# Tuning a minibinder against a DUF4878 protein

A valine on one of the target's helices sits amid a cluster of binder side chains, in a greasy patch bordered by acidic residues. The target is a DUF4878 domain-containing protein from Pasteurellaceae, and the binder is a 92-residue miniprotein. Every structure here is computed, and every verdict on binding is a prediction from a modeled interface, not a measurement.

Target sequence: MKKITTLFSIMLSAFLLSGCLDADLPKCGDKEAKTTLSDIINDVFKGDSIKFIEAKNFKEKGFNKDKEIRVCTADVMLSNGEEEEITYNIYWDNKKKSMFMVEILE

Starting binder: QSQIEIVARALGIPPERLRSFLEYLRQLARAERRRGGDDRDRAYRRFRARRNAAVRAVMRSPRFRRAARRNPRLRRQFMFLILRVFRRERRQ

In silico complex, binder last:
Amino acid sequence: MKKITTLFSIMLSAFLLSGCLDADLPKCGDKEAKTTLSDIINDVFKGDSIKFIEAKNFKEKGFNKDKEIRVCTADVMLSNGEEEEITYNIYWDNKKKSMFMVEILE
Amino acid sequence: QSQIEIVARALGIPPERLRSFLEYLRQLARAERRRGGDDRDRAYRRFRARRNAAVRAVMRSPRFRRAARRNPRLRRQFMFLILRVFRRERRQ
Repeated sequence: MKKITTLFSIMLSAFLLSGCLDADLPKCGDKEAKTTLSDIINDVFKGDSIKFIEAKNFKEKGFNKDKEIRVCTADVMLSNGEEEEITYNIYWDNKKKSMFMVEILE
Repeated sequence: QSQIEIVARALGIPPERLRSFLEYLRQLARAERRRGGDDRDRAYRRFRARRNAAVRAVMRSPRFRRAARRNPRLRRQFMFLILRVFRRERRQ
């Protein structure tokens, strides 16, 4: 009885701290997500005279807790001064190995 | 107006043809991920190589080069469409 109640309280406290689990999946503007996004953009623009400069104005459009998918937008700034809004998601590819995916959407 | 329609119009092709090319790249990404198993970096490198070859073939075409001379933004607009085709794995 007491052991079961204690475990339930611990699990309830962990549930109330679900923000800590969300904090493990990168936020839209976290360094890990930004570096991954930068790598994708630089790879596509490789060999072009216009370069990726930065992403800014990160906004979370939604978070699915059950699937642990974060949907984001950001403004991509290019070396010619042009900006374009992109939509991307962040989700675990292998959570046990802390491997996440950044996927740019239409 | 979608970006696909804008780019397809600049190229003088039906939007459905451009959509089919983008879907081919998406299927290529899925196929390389399946072949790679747990070696996600190798799967990504193989996909990248095959995508780049397909993209270069399009960009070398006379149609694309003529359109790009008339529309300086076409290359950038096309590259943003390509950008929306793939994903990148990141280990923390």

The binder's fifth helix lies across the patch around target Val44, while its arginines pair with nearby aspartates and glutamates. Each mutant is made from the incumbent, the best design so far, and its mutations carry forward only if it outranks that design.

## Arginine 40 to proline, arginine 84 to glutamate

Set against the incumbent, this mutant is predicted to bind less well. Binder Arg40 forms a salt bridge with target Asp93, and binder Arg84 with target Glu84. The mutant has no reliable pose. Proline may disrupt the third helix and glutamate may repel the acidic surface, but their effects cannot be separated.

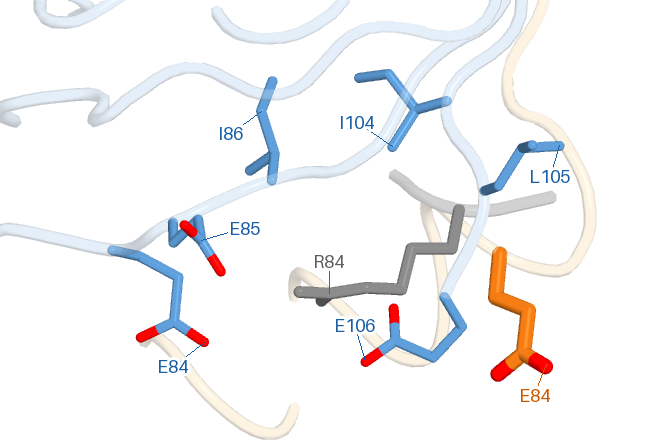
Arginine 84 to glutamate near target Glu84 and Glu106, with the old side chain gray, the new one orange and target residues blue. These views use one predicted model apiece and draw its polar contacts as dashes; the text counts only contacts that most of the models share.

## Arginine 91 to glutamate

This mutation decreases predicted affinity. Arg91, on the binder's strand, only grazes target Ser98 and Met99, yet the mutant cannot be placed confidently. Such light contact explains little, though added negative charge may suit an acidic target poorly.

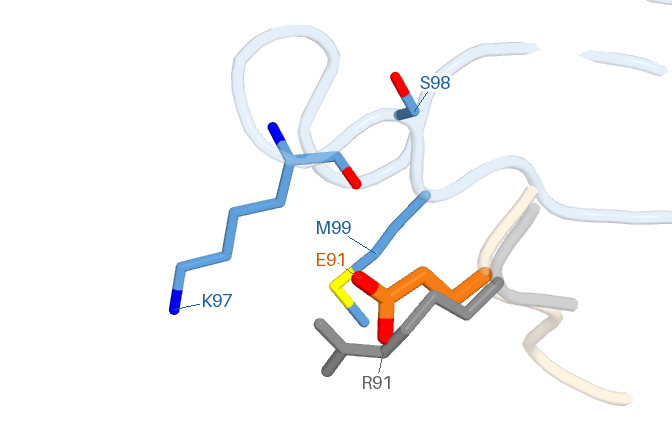
Arginine 91 to glutamate beside target Lys97, Ser98 and Met99.

## Phenylalanine 80 to tryptophan

Modeled binding moves downward. Binder Phe80 nestles against target Phe45, Val76, Leu78 and Glu84. Tryptophan yields no dependable pose, perhaps because its larger ring system does not fit there.

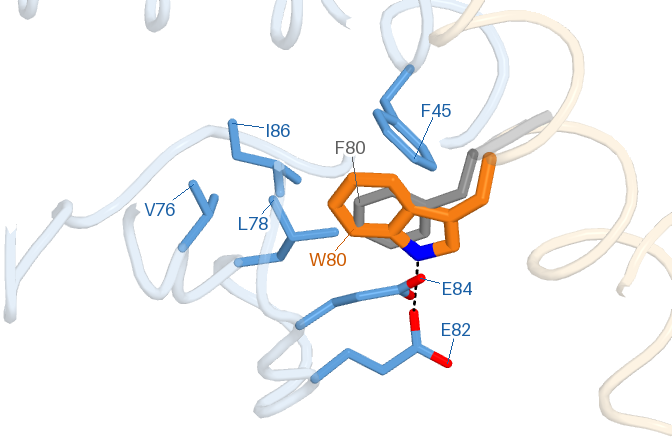
Phenylalanine 80 to tryptophan among target Phe45, Val76 and Leu78.

## Leucine 83 to aspartate, arginine 90 to glutamate

Predicted binding is impaired, and the pose becomes uncertain. Binder Leu83 rests on target Ile40, Ile41, Val44 and Ile104, whereas Arg90 merely brushes target Met99 and Phe100. Burying a charge among hydrocarbons is costly, so aspartate is the likelier cause.

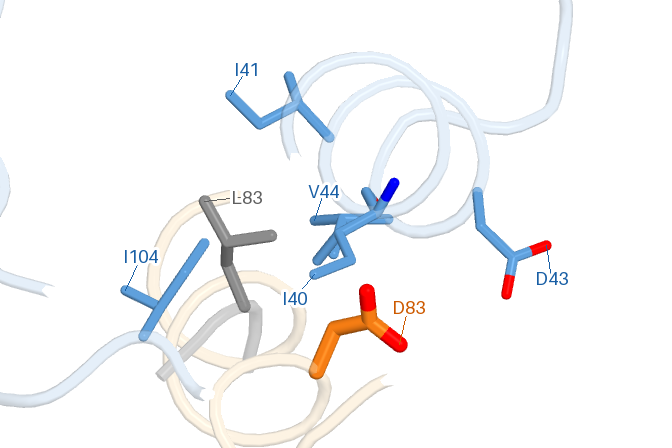
Leucine 83 to aspartate near target Ile40, Ile41, Val44 and Ile104.

## Arginine 73 to tryptophan, arginine 90 to tryptophan

These mutations are expected to lower affinity. Tryptophan cannot reproduce the salt bridge from binder Arg73 to target Glu82, and it adds bulk at the lightly engaged position 90. No trustworthy pose emerges to show which matters.

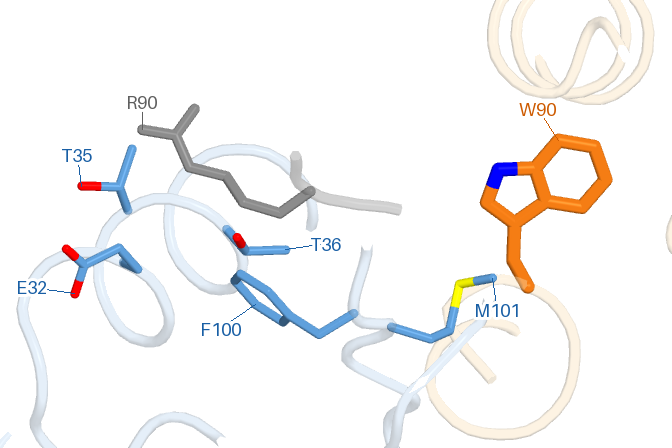
Arginine 90 to tryptophan, overlaid on the earlier design's pose, near target Thr36 and Phe100.

## Leucine 83 to glutamine, arginine 84 to tyrosine

Beside the incumbent, this mutant's predicted binding is inferior, with no settled pose. Glutamine brings a polar amide to the hydrophobic patch, and tyrosine removes the charge that pairs with target Glu84. Either could be responsible.

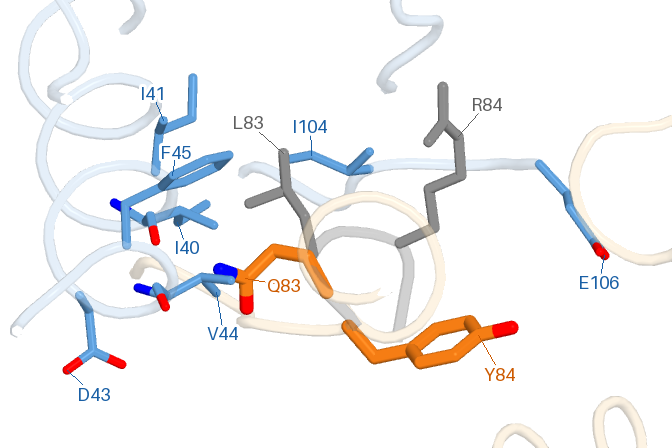
Leucine 83 to glutamine and arginine 84 to tyrosine, overlaid on the earlier design's pose, near target Val44, Ile104 and Glu106.

## Arginine 73 to leucine, leucine 83 to aspartate

The pair decreases computed affinity. It removes the partner of target Glu82 and again offers a carboxylate to the patch around target Val44. The model finds no convincing placement, and both changes may contribute.

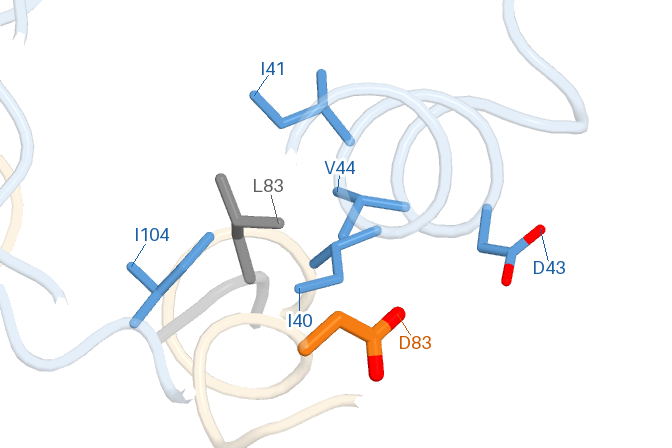
Leucine 83 to aspartate beside target Ile40, Val44 and Ile104.

## Leucine 83 to serine, phenylalanine 86 to valine

In the model, binding falls and the pose is unresolved. Serine is small and polar, so it probably leaves leucine's space unfilled. Binder Phe86 only skims target Glu103 and Ile104, but shrinking it may also matter.

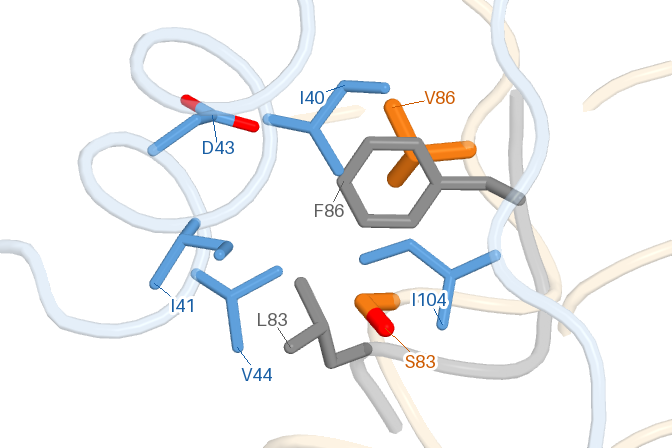
Leucine 83 to serine and phenylalanine 86 to valine near target Ile40, Val44 and Ile104.

## Arginine 40 to aspartate, leucine 83 to alanine

This mutant is impaired in predicted binding and lacks a reliable pose. Aspartate reverses the charge facing target Asp93, while alanine stays nonpolar but loses leucine's reach. The substitutions at 83 together suggest a need for hydrophobic bulk, although each comes with another mutation.

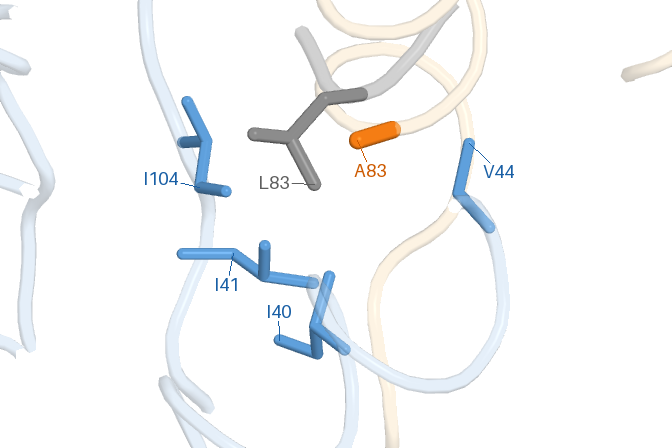
Leucine 83 to alanine facing target Ile40, Ile41, Val44 and Ile104.

## Arginine 40 to lysine, glutamate 89 to proline

Affinity is expected to drop. Lysine keeps the charge that suits target Asp93, though with different geometry. Binder Glu89 scarcely meets target Phe100 and Met101, but proline lacks an amide hydrogen and could distort the strand. With the pose uncertain, neither explanation is established.

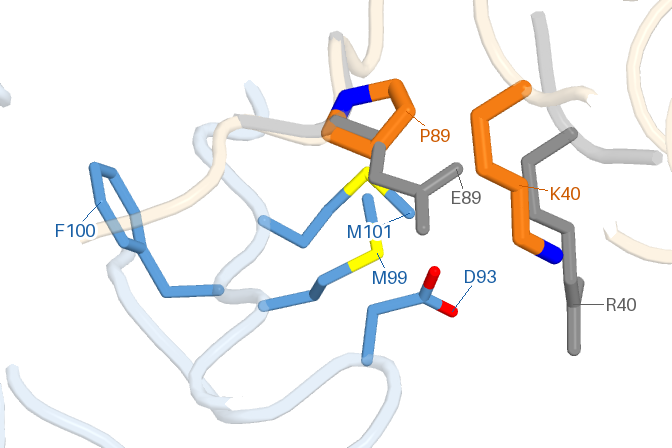
Arginine 40 to lysine and glutamate 89 to proline near target Asp93 and Met101.

## Isoleucine 82 to alanine

Compared with the incumbent, the mutant is predicted to be the weaker binder. Binder Ile82 leans on target Val44, and alanine gives no firm pose. This lone mutation suggests that covering the valine matters.

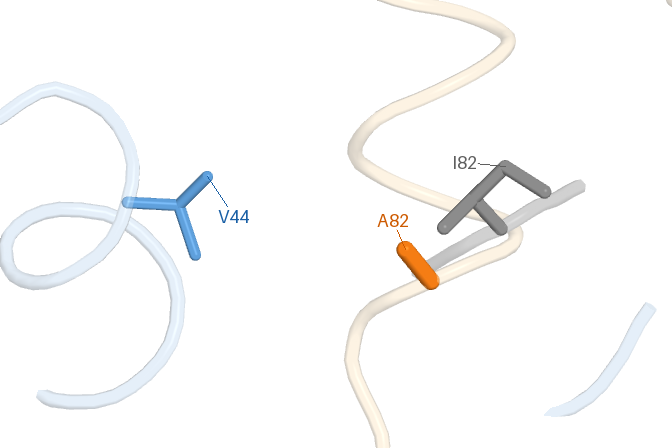
Isoleucine 82 to alanine opposite target Val44.

## Arginine 88 to glutamate

The change reduces modeled affinity and leaves the placement in doubt. Binder Arg88 lies in faint contact with target Ile40, Met101 and Val102. A carboxylate probably suits these nonpolar neighbors poorly, particularly with target Asp39 nearby.

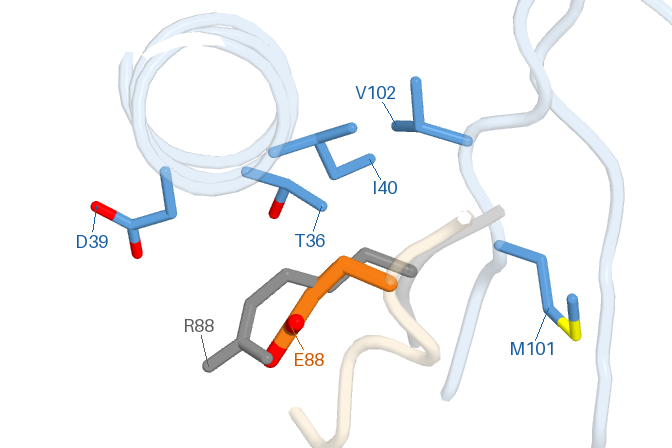
Arginine 88 to glutamate near target Asp39, Ile40 and Val102.

## Arginine 51 to isoleucine, arginine 88 to leucine

Predicted binding moves sharply upward, and this mutant becomes the incumbent. Ile51 gives up arginine's salt bridge to target Asp43 and makes no lasting target contact. Leu88, however, settles against target Thr36 and Ile40, and its backbone hydrogen-bonds to that of target Val102.

Elsewhere, binder Tyr44 gains a hydrogen bond to target Asp43, Phe80 reaches target Ile86, and Glu89 meets target Asp93. Binder Arg84 loses its bridge to target Glu84. Leucine plausibly seats the strand where the charged side chains fit less well, but neither mutation is tested alone.

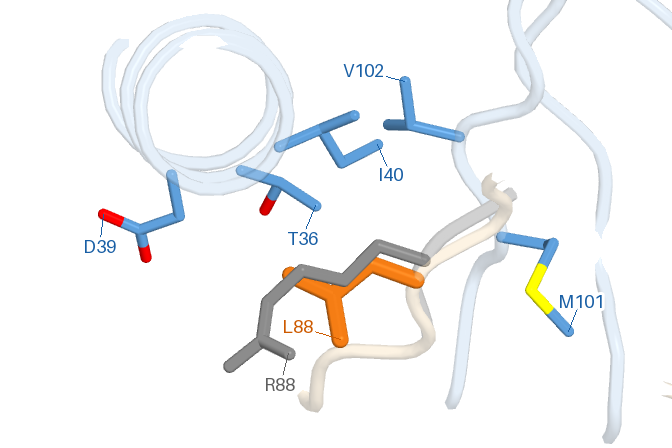
Arginine 88 to leucine beside target Thr36, Ile40 and Val102.

## Arginine 76 to histidine, arginine 91 to phenylalanine

Computed binding is impaired. Binder His76 touches target Ile50 and Leu78 but loses arginine's salt bridges to target Glu82 and Glu84. Phe91 lies against target Lys97 and Met99, without arginine's hydrogen bond to the Lys97 backbone. The new packing apparently fails to repay the lost polar contacts.

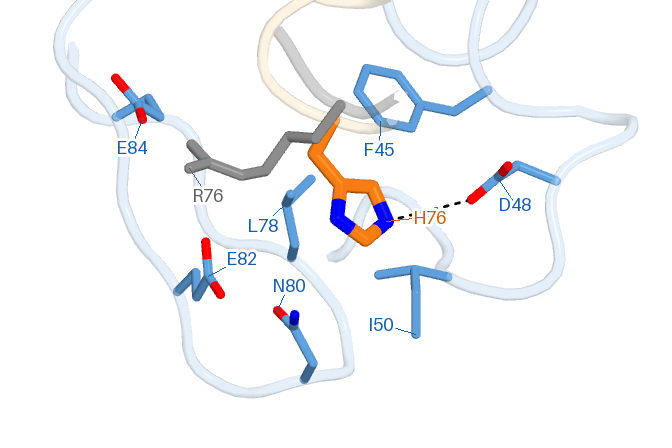
Arginine 76 to histidine near target Ile50, Leu78, Glu82 and Glu84.

## Glutamine 92 to arginine

This mutation is expected to raise affinity, and it joins the incumbent. The binder's last residue keeps its hydrogen bonds to the backbones of target Asp24 and Ser98, and its packing against target Pro26 and Phe100. Arginine adds contact with target Trp92 and salt bridges to target Asp30 and Glu32. The gain likely comes from reaching these acids while preserving what glutamine already does.

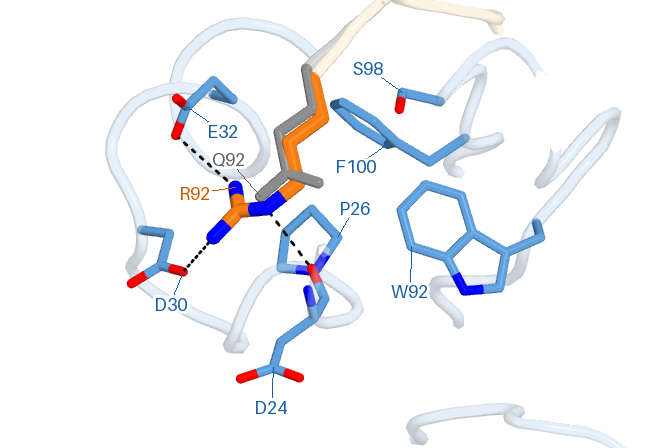
Glutamine 92 to arginine among target Asp30, Glu32, Trp92 and Phe100.

## Phenylalanine 80 to leucine, glutamate 89 to proline

Against the incumbent, predicted binding is far inferior. Binder Leu80 retains target Phe45 and Glu84 but loses Val76, Leu78 and Ile86. Pro89 removes a like-charge encounter with target Asp93, yet loses target Met99.

Binder Ile82 also slips off target Val44, and Arg76 and Met79 shed some packing. New contacts, from binder Asp38 to target Lys97 and binder Arg84 to target Ile104, evidently do not compensate. An underfilled pocket, a distorted strand or both could explain the drop.

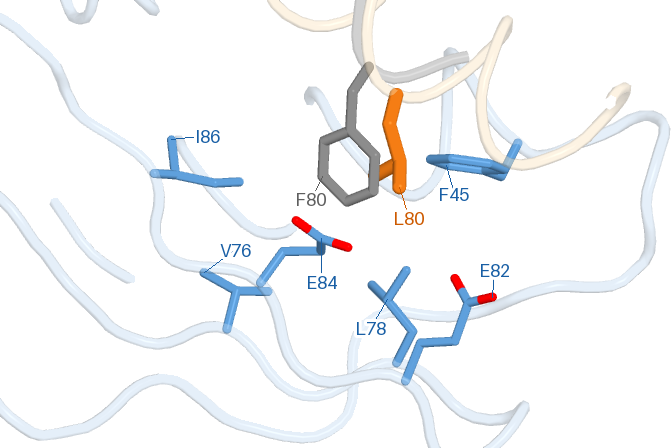
Phenylalanine 80 to leucine among target Phe45, Val76, Leu78 and Ile86.

## Asparagine 52 to arginine, methionine 79 to leucine

These mutations leave predicted affinity essentially unaltered, so the incumbent stays. Binder Leu79 covers target Val44, Phe45 and Asp48 as methionine does. Arg52 keeps the hydrogen bond to the backbone of target Asp43 and adds a salt bridge to that residue, but approaches the positive target Lys46. Attraction and repulsion may cancel.

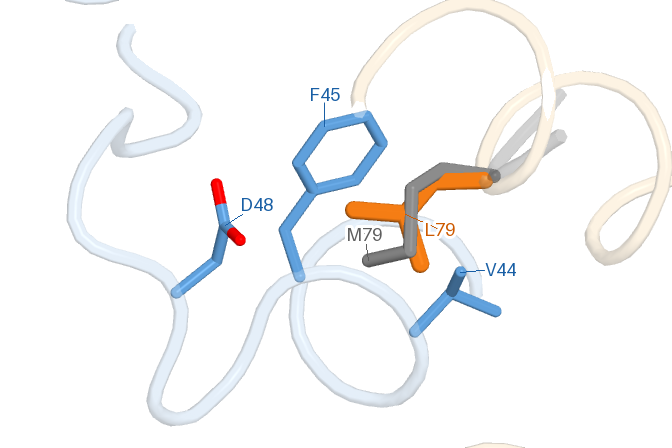
Methionine 79 to leucine against target Val44, Phe45 and Asp48.

## The resulting design

The best design carries arginine 51 to isoleucine, arginine 88 to leucine and glutamine 92 to arginine. It is predicted to bind far better than the start, with a confidently modeled interface.

Final binder: QSQIEIVARALGIPPERLRSFLEYLRQLARAERRRGGDDRDRAYRRFRARINAAVRAVMRSPRFRRAARRNPRLRRQFMFLILRVFRLERRR

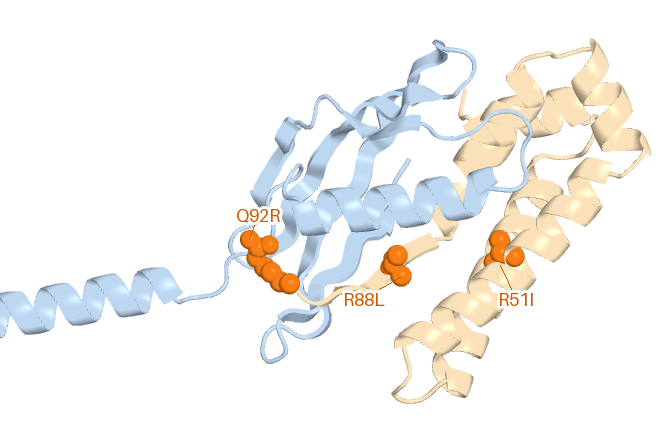
The final complex, with the target pale blue, the binder pale orange and side chains that differ from the start as orange spheres.

## What this target wants

The predictions favor well-fitted hydrophobic side chains on the binder's fifth helix: Ile82 on target Val44, Leu83 among target Ile40, Ile41 and Ile104, and Phe80 beside target Phe45 and Leu78. Position 79 appears to accept methionine or leucine. On the strand, they favor leucine at 88, introduced together with isoleucine at 51, and backbone pairing with target Phe100 and Val102.

Around this core, they favor arginines that reach acids, most clearly binder Arg92 at target Asp30 and Glu32. Binder Arg76 at target Glu82 and Arg40 at target Asp93 also look worth keeping, though the evidence comes from paired mutations.

They disfavor small or polar residues in the hydrophobic patch, tryptophan at 80, and glutamate at 88 or 91. Mutants with proline at 40 or 89, or leucine at 80, also fare worse, with the blame unresolved. An extra salt bridge is no guarantee of a predicted gain, especially when a like charge sits next door.